A nanobody against a bacterial DUF1273 domain-containing protein

Target sequence: MSVCTFFGHRDCPSSIKPNLKQALIHLIDAQSVDTFYVGNHGAFDAMVRSTLAELMQDYPHIRCAVVLAYLPTKKLAYPFPSLLPDGIEAAPKRFAISYRNKWMLKQSHFVVTYITHDWGGAAQFASLAKKQKKTVLNLTK

Starting nanobody: QVQLQESGGGLVQAGGSLRLSCAASGSDLSRVSYGWYRQAPGKQREFVAISLITYAGVAGSVKGRFTISRDNAKNTVYLQMNSLEPEDTAVYYCNVVRNRQAYWGQGTQVTVSA

Modelled complex:
């Protein structure tokens, strides 16, 4: 039983969605991944949430969650549950996204990314995933 | 049902190269994903490489040394292994994912001597 999380740049093109879907199917079927944690910012995260919602129809056993950095101020309309990482309420609000990303990475065995350059938060956490010897699949063209 | 046959393993000296092949037989293999995995004695099986339709990637520990490619006309995936190290010694398995099921080959032994 394994966990997958996601980090990607906000400029992710929609054309990668078929590769994203095929990669997630491979992780479910070949690597027994049953848990997915995804964020709520940017085009890559939105594509992942949409793709996971499609896959849940075919794989009713998988568990998906949107991992939040902040308490929501309005009702969320995601296709699956949201959660806040343990202890995030005590983190300074300036560092809440980094705390959330560290929590997601700590849970994961596999990391699926869309990283085309080495700056920015997504690239930083993709690099950290490699240093922690997680299995990283980067879906660039 | 899909059947897989790995080939190309063997004994090689450190710094050498090997090319593994995995031939898949069965119907409707044009849009499947392939994977390469390896297992050393006493260790858990680990990811080595993946080939999707338009994407391929390798594990960080073999980046720059190993390359995955596929030939859809032959339903075959290849693992080119360069600059081999004794730590690459393992049984190498290919797999195919199709129709919500993973199919695995029997494996091919790769042994890298100092």
């Amino acid at each position: 039983m394994s966990v997958c999380t996601f980090f990607g740049h906000r400029d992710c093109p929609s054309s990668i969605k078929p590769n994203l879907k095929q990669a997630l199917i491979h992780l479910i079927d070949a690597q027994s991944v049953d848990t997915f944690y995804v964020g709520n910012h940017g085009a890559f995260d939105a594509m992942v949430r949409s793709t996971l919602a499609e896959l849940m129809q075919d794989y009713p056993h998988i568990r998906c969650a949107v991992v939040l950095a902040y308490l929501p101020t309005k009702k969320l309309a995601y296709p699956f549950p949201s959660l806040l990482p343990d202890g995030i309420e005590a983190a300074p609000k300036r560092f809440a996204i980094s705390y959330r990303n560290k929590w997601m990475l700590k849970q994961s065995h596999f990391v699926v990314t869309y990283i085309t350059h080495d700056w920015g938060g997504a690239a930083q956490f993709a690099s950290l995933a490699k240093k922690q010897k997680k299995t990283v699949l980067n879906l660039t063209k | 049902q899909v059947q897989l046959q790995e080939s190309g393993g063997g004994l090689v000296q450190a710094g050498g190269s090997l090319r593994l092949s995995c031939a898949a037989s069965g119907s409707d293999l044009s849009r499947v994903s392939y994977g390469w995995y390896r297992q050393a004695p006493g260790k858990q099986r680990e990811f080595v490489a993946i080939s999707l339709i338009t994407y391929a990637g390798v594990a960080g520990s073999v980046k720059g040394r190993f390359t995955i490619s596929r030939d859809n006309a032959k339903n075959t995936v290849y693992l080119q292994m360069n600059s081999l190290e004794p730590e690459d010694t393992a049984v190498y398995y290919c797999n195919v994912v199709r129709n919500r099921q993973a199919y695995w080959g029997q494996g091919t032994q790769v042994t890298v001597s100092a």

The site on this DUF1273 protein centres on a helix bearing N19, Q22, A23, H26, D29, A30 and Q31, flanked by D58 and Y59 and by a strand and loop spanning T135 to K141. All three nanobody loops, CDR1 to CDR3, meet the helix, as do framework residues Y37 and W104, while framework F47 rests on the strand. Numbering is sequential along each chain and follows no antibody scheme. All structures and binding outcomes here are computed predictions, not measurements.

Step 1. R100K, in CDR3, leaves predicted binding about the same. Like arginine, lysine lies against target D58 and Y59 and forms a salt bridge with D58. Either long, positive side chain appears to serve, and the starting design remains the running best.

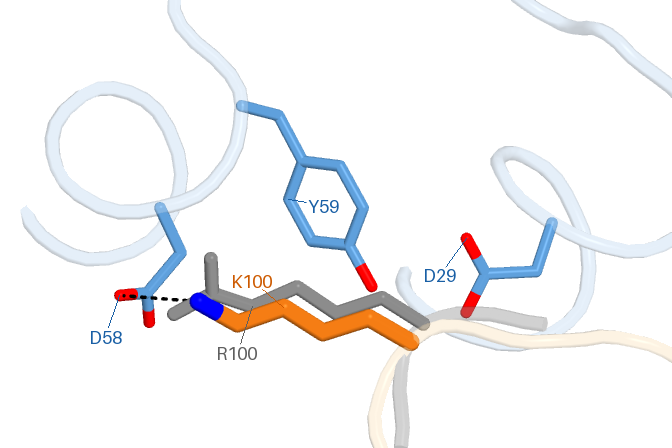
R100K beside target D29, D58 and Y59, with the old side chain gray, the new one orange and target residues blue. Each close-up shows one of several predicted models, with close polar atoms joined by dashes; the description keeps to bonds found in a majority of the models.

Step 2. R31Y and G35K in CDR1, with L52T and T54N in CDR2, bring a large predicted loss and are dropped. In the running best, L52 covers target N19, Q22 and A23, T54 hydrogen-bonds to N19, and the R31 backbone bonds to Q22. The variant cannot be placed reliably, so lost leucine packing and crowding by lysine near target H26 are only possible causes.

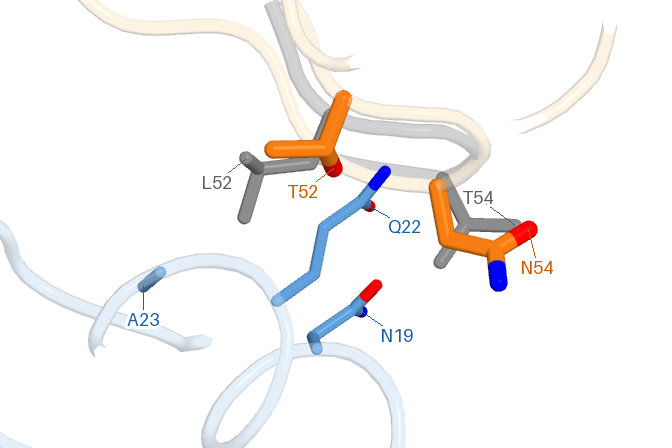
L52T and T54N overlaid on the earlier pose, with target N19, Q22 and A23.

Step 3. With I53E in CDR2, the nanobody is predicted to bind more tightly and becomes the running best. Both residues lean on target Q22 and hydrogen-bond to it through their backbone. The contacts do not explain the gain, although glutamate may suit these polar surroundings better.

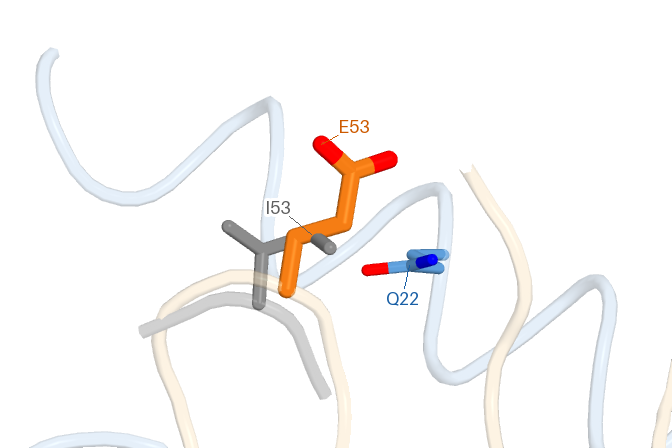
I53E beside target Q22.

Step 4. S33D and G35L in CDR1, with L52I and T54K in CDR2, are expected to make a much weaker binder and are discarded. S33 had touched target Q22 and H26 and hydrogen-bonded to H26, while L52 and T54 met N19. Added charge and bulk may fit poorly against the helix, but no dependable pose shows which mutation matters.

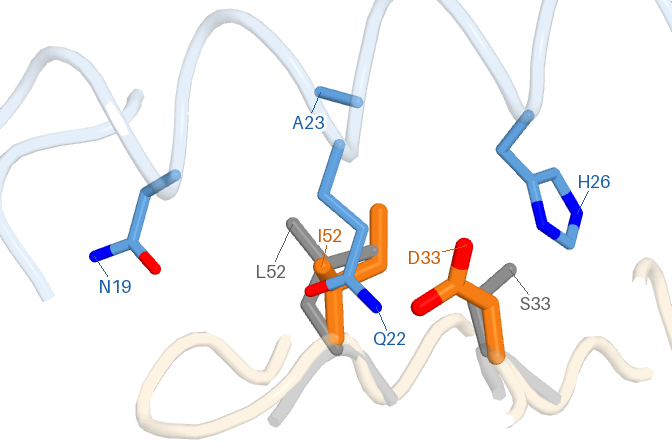
L52I and S33D superimposed on the earlier pose, with target N19, Q22, A23 and H26.

Step 5. E53P gives a large predicted loss, so E53 stays. Proline still touches target Q22 but loses the backbone hydrogen bond, as might be expected of a rigid residue with no amide hydrogen. The disturbance seems to spread: nanobody S33 loses its packing against Q22, and Y37 its hydrogen bond to target Q31.

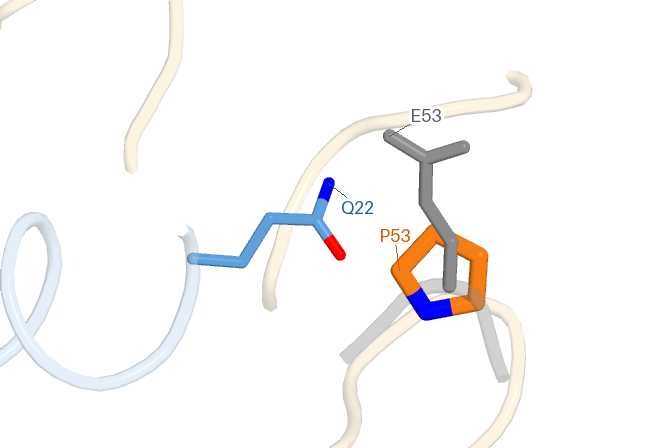
E53P beside target Q22.

Step 6. V32N in CDR1 and G57T in CDR2 yield a predicted gain, and both are carried forward. Position 32 only grazes target Q22 before and after, while threonine just reaches target L137, where glycine had no stable contact. The nanobody's R31 backbone also recovers the bond to Q22 seen at the start. The loops may be better seated, though neither mutation can be credited alone.

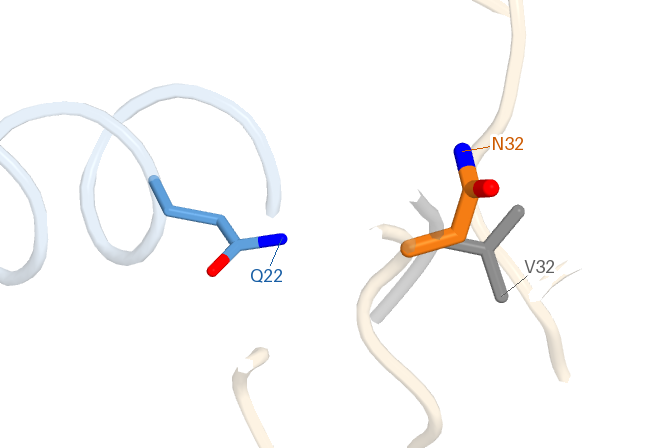
V32N beside target Q22.

Step 7. The variant with S33K and Y34Q in CDR1 and I50F and E53T in CDR2 is predicted to bind far more weakly and is set aside. S33 and I50 had both pressed against target H26, and the E53 backbone had bonded to Q22. Two larger side chains could crowd the histidine, but the new arrangement is too uncertain to confirm this.

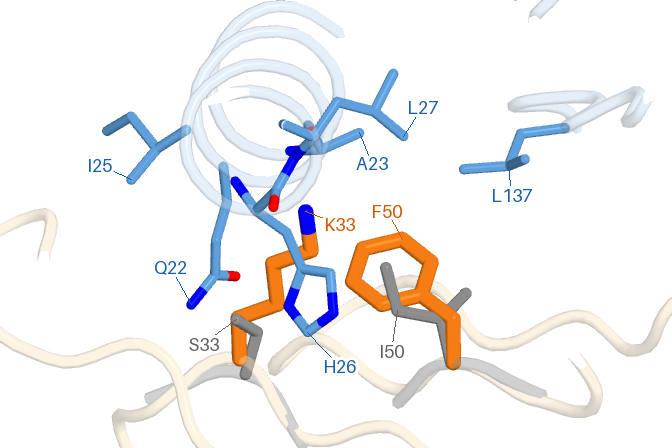
S33K and I50F overlaid on the earlier pose, with target Q22, A23, I25, H26, L27 and L137.

Step 8. S33T in CDR1 and A56E in CDR2 produce a large predicted loss, leaving the running best unchanged. Threonine keeps serine's contact with target Q22 and its hydrogen bond to H26, but no longer packs against that histidine. Position 56 has no lasting target contact as either residue, so the visible change is small for such a loss.

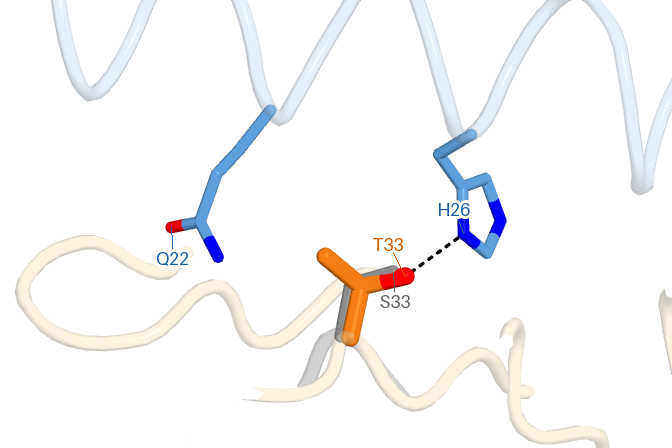
S33T beside target Q22 and H26.

Step 9. G35M, L52R, Y55F and A102P, spread over all three loops, are expected to give a far weaker binder and are not kept. In the running best, Y55 spans target N19, N138 and L139, A102 sits on target A30, and G35 brushes target H26. Arginine may be too long and charged for the place L52 occupies over target A23, but without a credible pose this is conjecture.

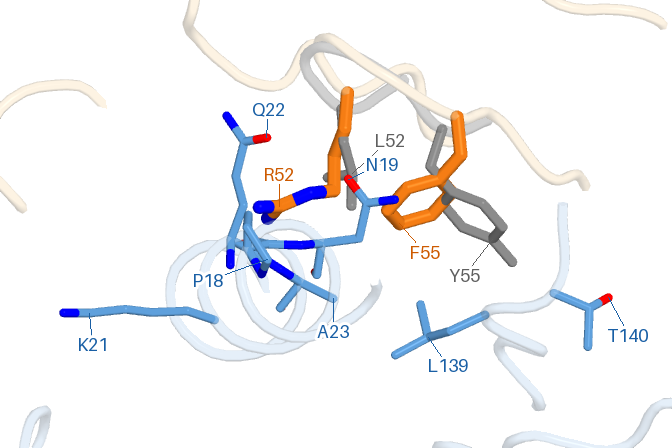
L52R and Y55F superimposed on the earlier pose, with target residues including N19, Q22, A23 and L139.

Step 10. With S33T alone, the nanobody is predicted to bind more weakly, and serine stays. Again the hydrogen bond to target H26 survives while the packing against it goes, suggesting that the extra methyl group fits awkwardly in this version of CDR1. The loss is smaller than in step 8, which implies that A56E added to the cost there.

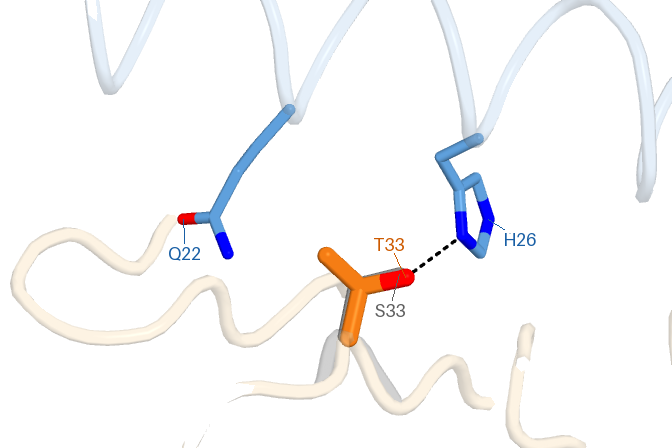
S33T with target Q22 and H26.

Step 11. S33F, Y55F, T57R and R100D, again across all three loops, lead to a large predicted loss and are rejected. No reliable complex emerges. Plausibly, aspartate turns the salt bridge with target D58 into a repulsion, while phenylalanine at 33 adds bulk and cannot replace serine's hydrogen bond to target H26.

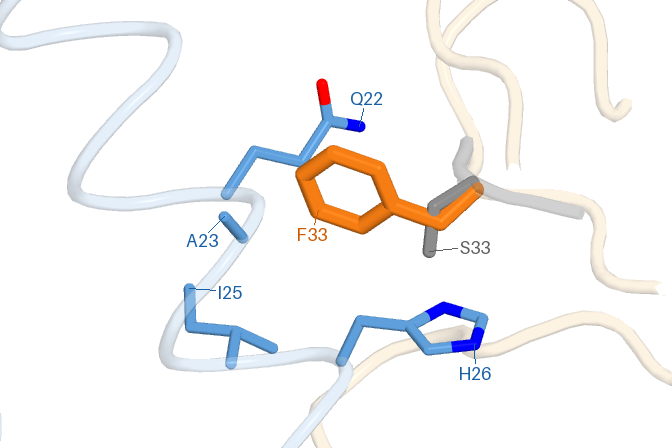
S33F overlaid on the earlier pose, with target Q22, A23, I25 and H26.

Step 12. V58Y, in CDR2, is expected to make a weaker binder, so the running best stands. Valine has no consistent target contact, and tyrosine merely skims target V136. These contacts do not account for the loss.

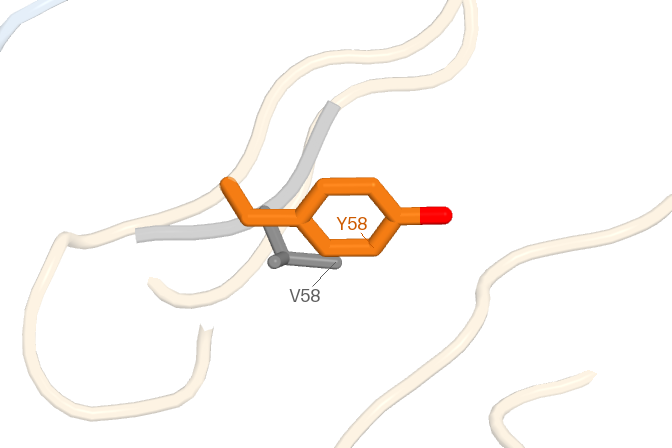
V58Y, with no target residue near enough to be drawn.

Step 13. Y55I, A56E and V58Y in CDR2, with R98A in CDR3, bring a predicted gain, and all four enter the running best. Isoleucine keeps contact with target N19 and L139 but gives up tyrosine's packing on N138 and its bond to that residue's backbone. E56 and Y58 lightly touch target T140 and V136 respectively, and position 98 stays out of steady contact. The E53 and T54 backbones gain hydrogen bonds to target N19 and Y37 settles against target H26, while S33 loses its packing on Q22 and H26 and its bond to H26. A shift in seating may explain why two mutations from earlier predicted losses are now accommodated, but no single cause is isolated.

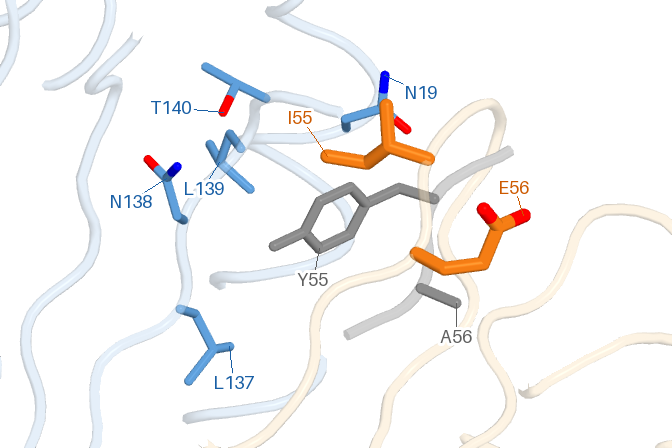
Y55I and A56E beside target N19, L137, N138, L139 and T140.

Step 14. With S30K, R31P, S33T and Y34M, all in CDR1, the design is predicted to bind more tightly and becomes the running best. Position 31 loses its backbone bond to target Q22, but neighbouring N32 now packs against Q22 and forms hydrogen bonds involving each residue's backbone. T33 rests on target Q22 and H26 and bonds to H26, while K30 and M34 make no sustained contact. Threonine thus achieves the histidine packing it lacked in steps 8 and 10, probably because its surroundings have changed.

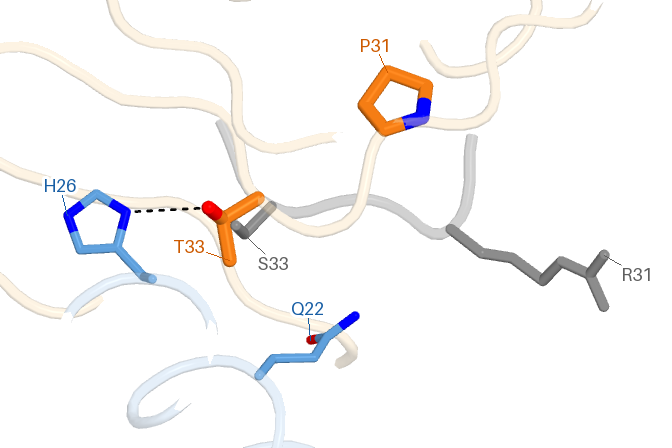
S33T and R31P beside target Q22 and H26.

Step 15. I55L, in CDR2, makes no appreciable difference to predicted binding, and I55 is retained. Both isomers lie against target N19 and L139, with leucine touching T140 in place of K141. This patch seems to accept either aliphatic shape.

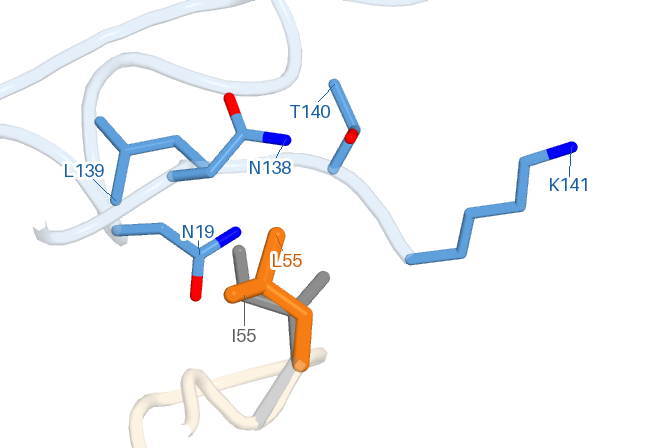
I55L beside target N19, N138, L139, T140 and K141.

The best design overall comes from step 14 and carries S30K, R31P, V32N, S33T, Y34M, I53E, Y55I, A56E, G57T, V58Y and R98A. It is predicted to bind far more tightly than the start, with a confidently modelled interface.

Final nanobody: QVQLQESGGGLVQAGGSLRLSCAASGSDLKPNTMGWYRQAPGKQREFVAISLETIETYAGSVKGRFTISRDNAKNTVYLQMNSLEPEDTAVYYCNVVANRQAYWGQGTQVTVSA

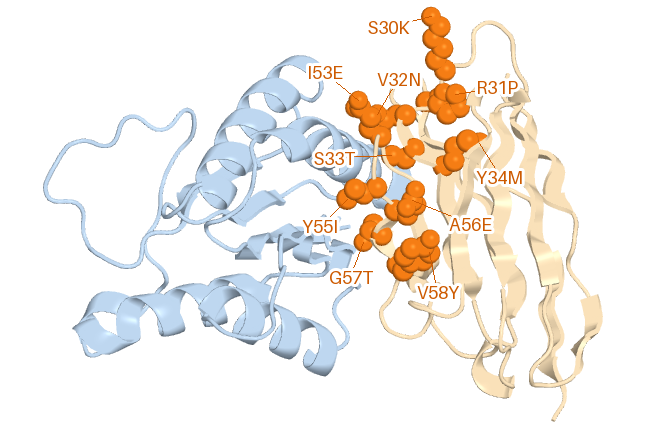
The final complex, with the target pale blue, the nanobody pale orange and side chains that differ from the start as orange spheres.

The predictions favor a binder that meets the target helix with hydrogen bonds, many of them from its own backbone: positions 32 and 53 to target Q22, and 53 and 54 to target N19. Glutamate is preferred at 53. Target H26 is best served by a small hydroxyl residue at 33, serine or threonine according to context, alongside I50 and Y37, which also bonds to target Q31.

Around this polar centre, the favored design keeps nonpolar side chains: L52 over target A23, V97 against H26 and D29, A102 and W104 on A30, F47 on T135 and L137, and isoleucine or leucine at 55 between N19 and L139. Nanobody T57 bonds to the backbone of target N138, and arginine or lysine at 100 pairs with target D58.

The predictions argue against proline at 53. They also disfavor bulky or charged residues at 33 and 35, replacement of L52, and an acid at 100, although these appear only in combinations. Preferences at 33, 56 and 58 seem to depend on the rest of the design, so these positions are best judged together with their loops.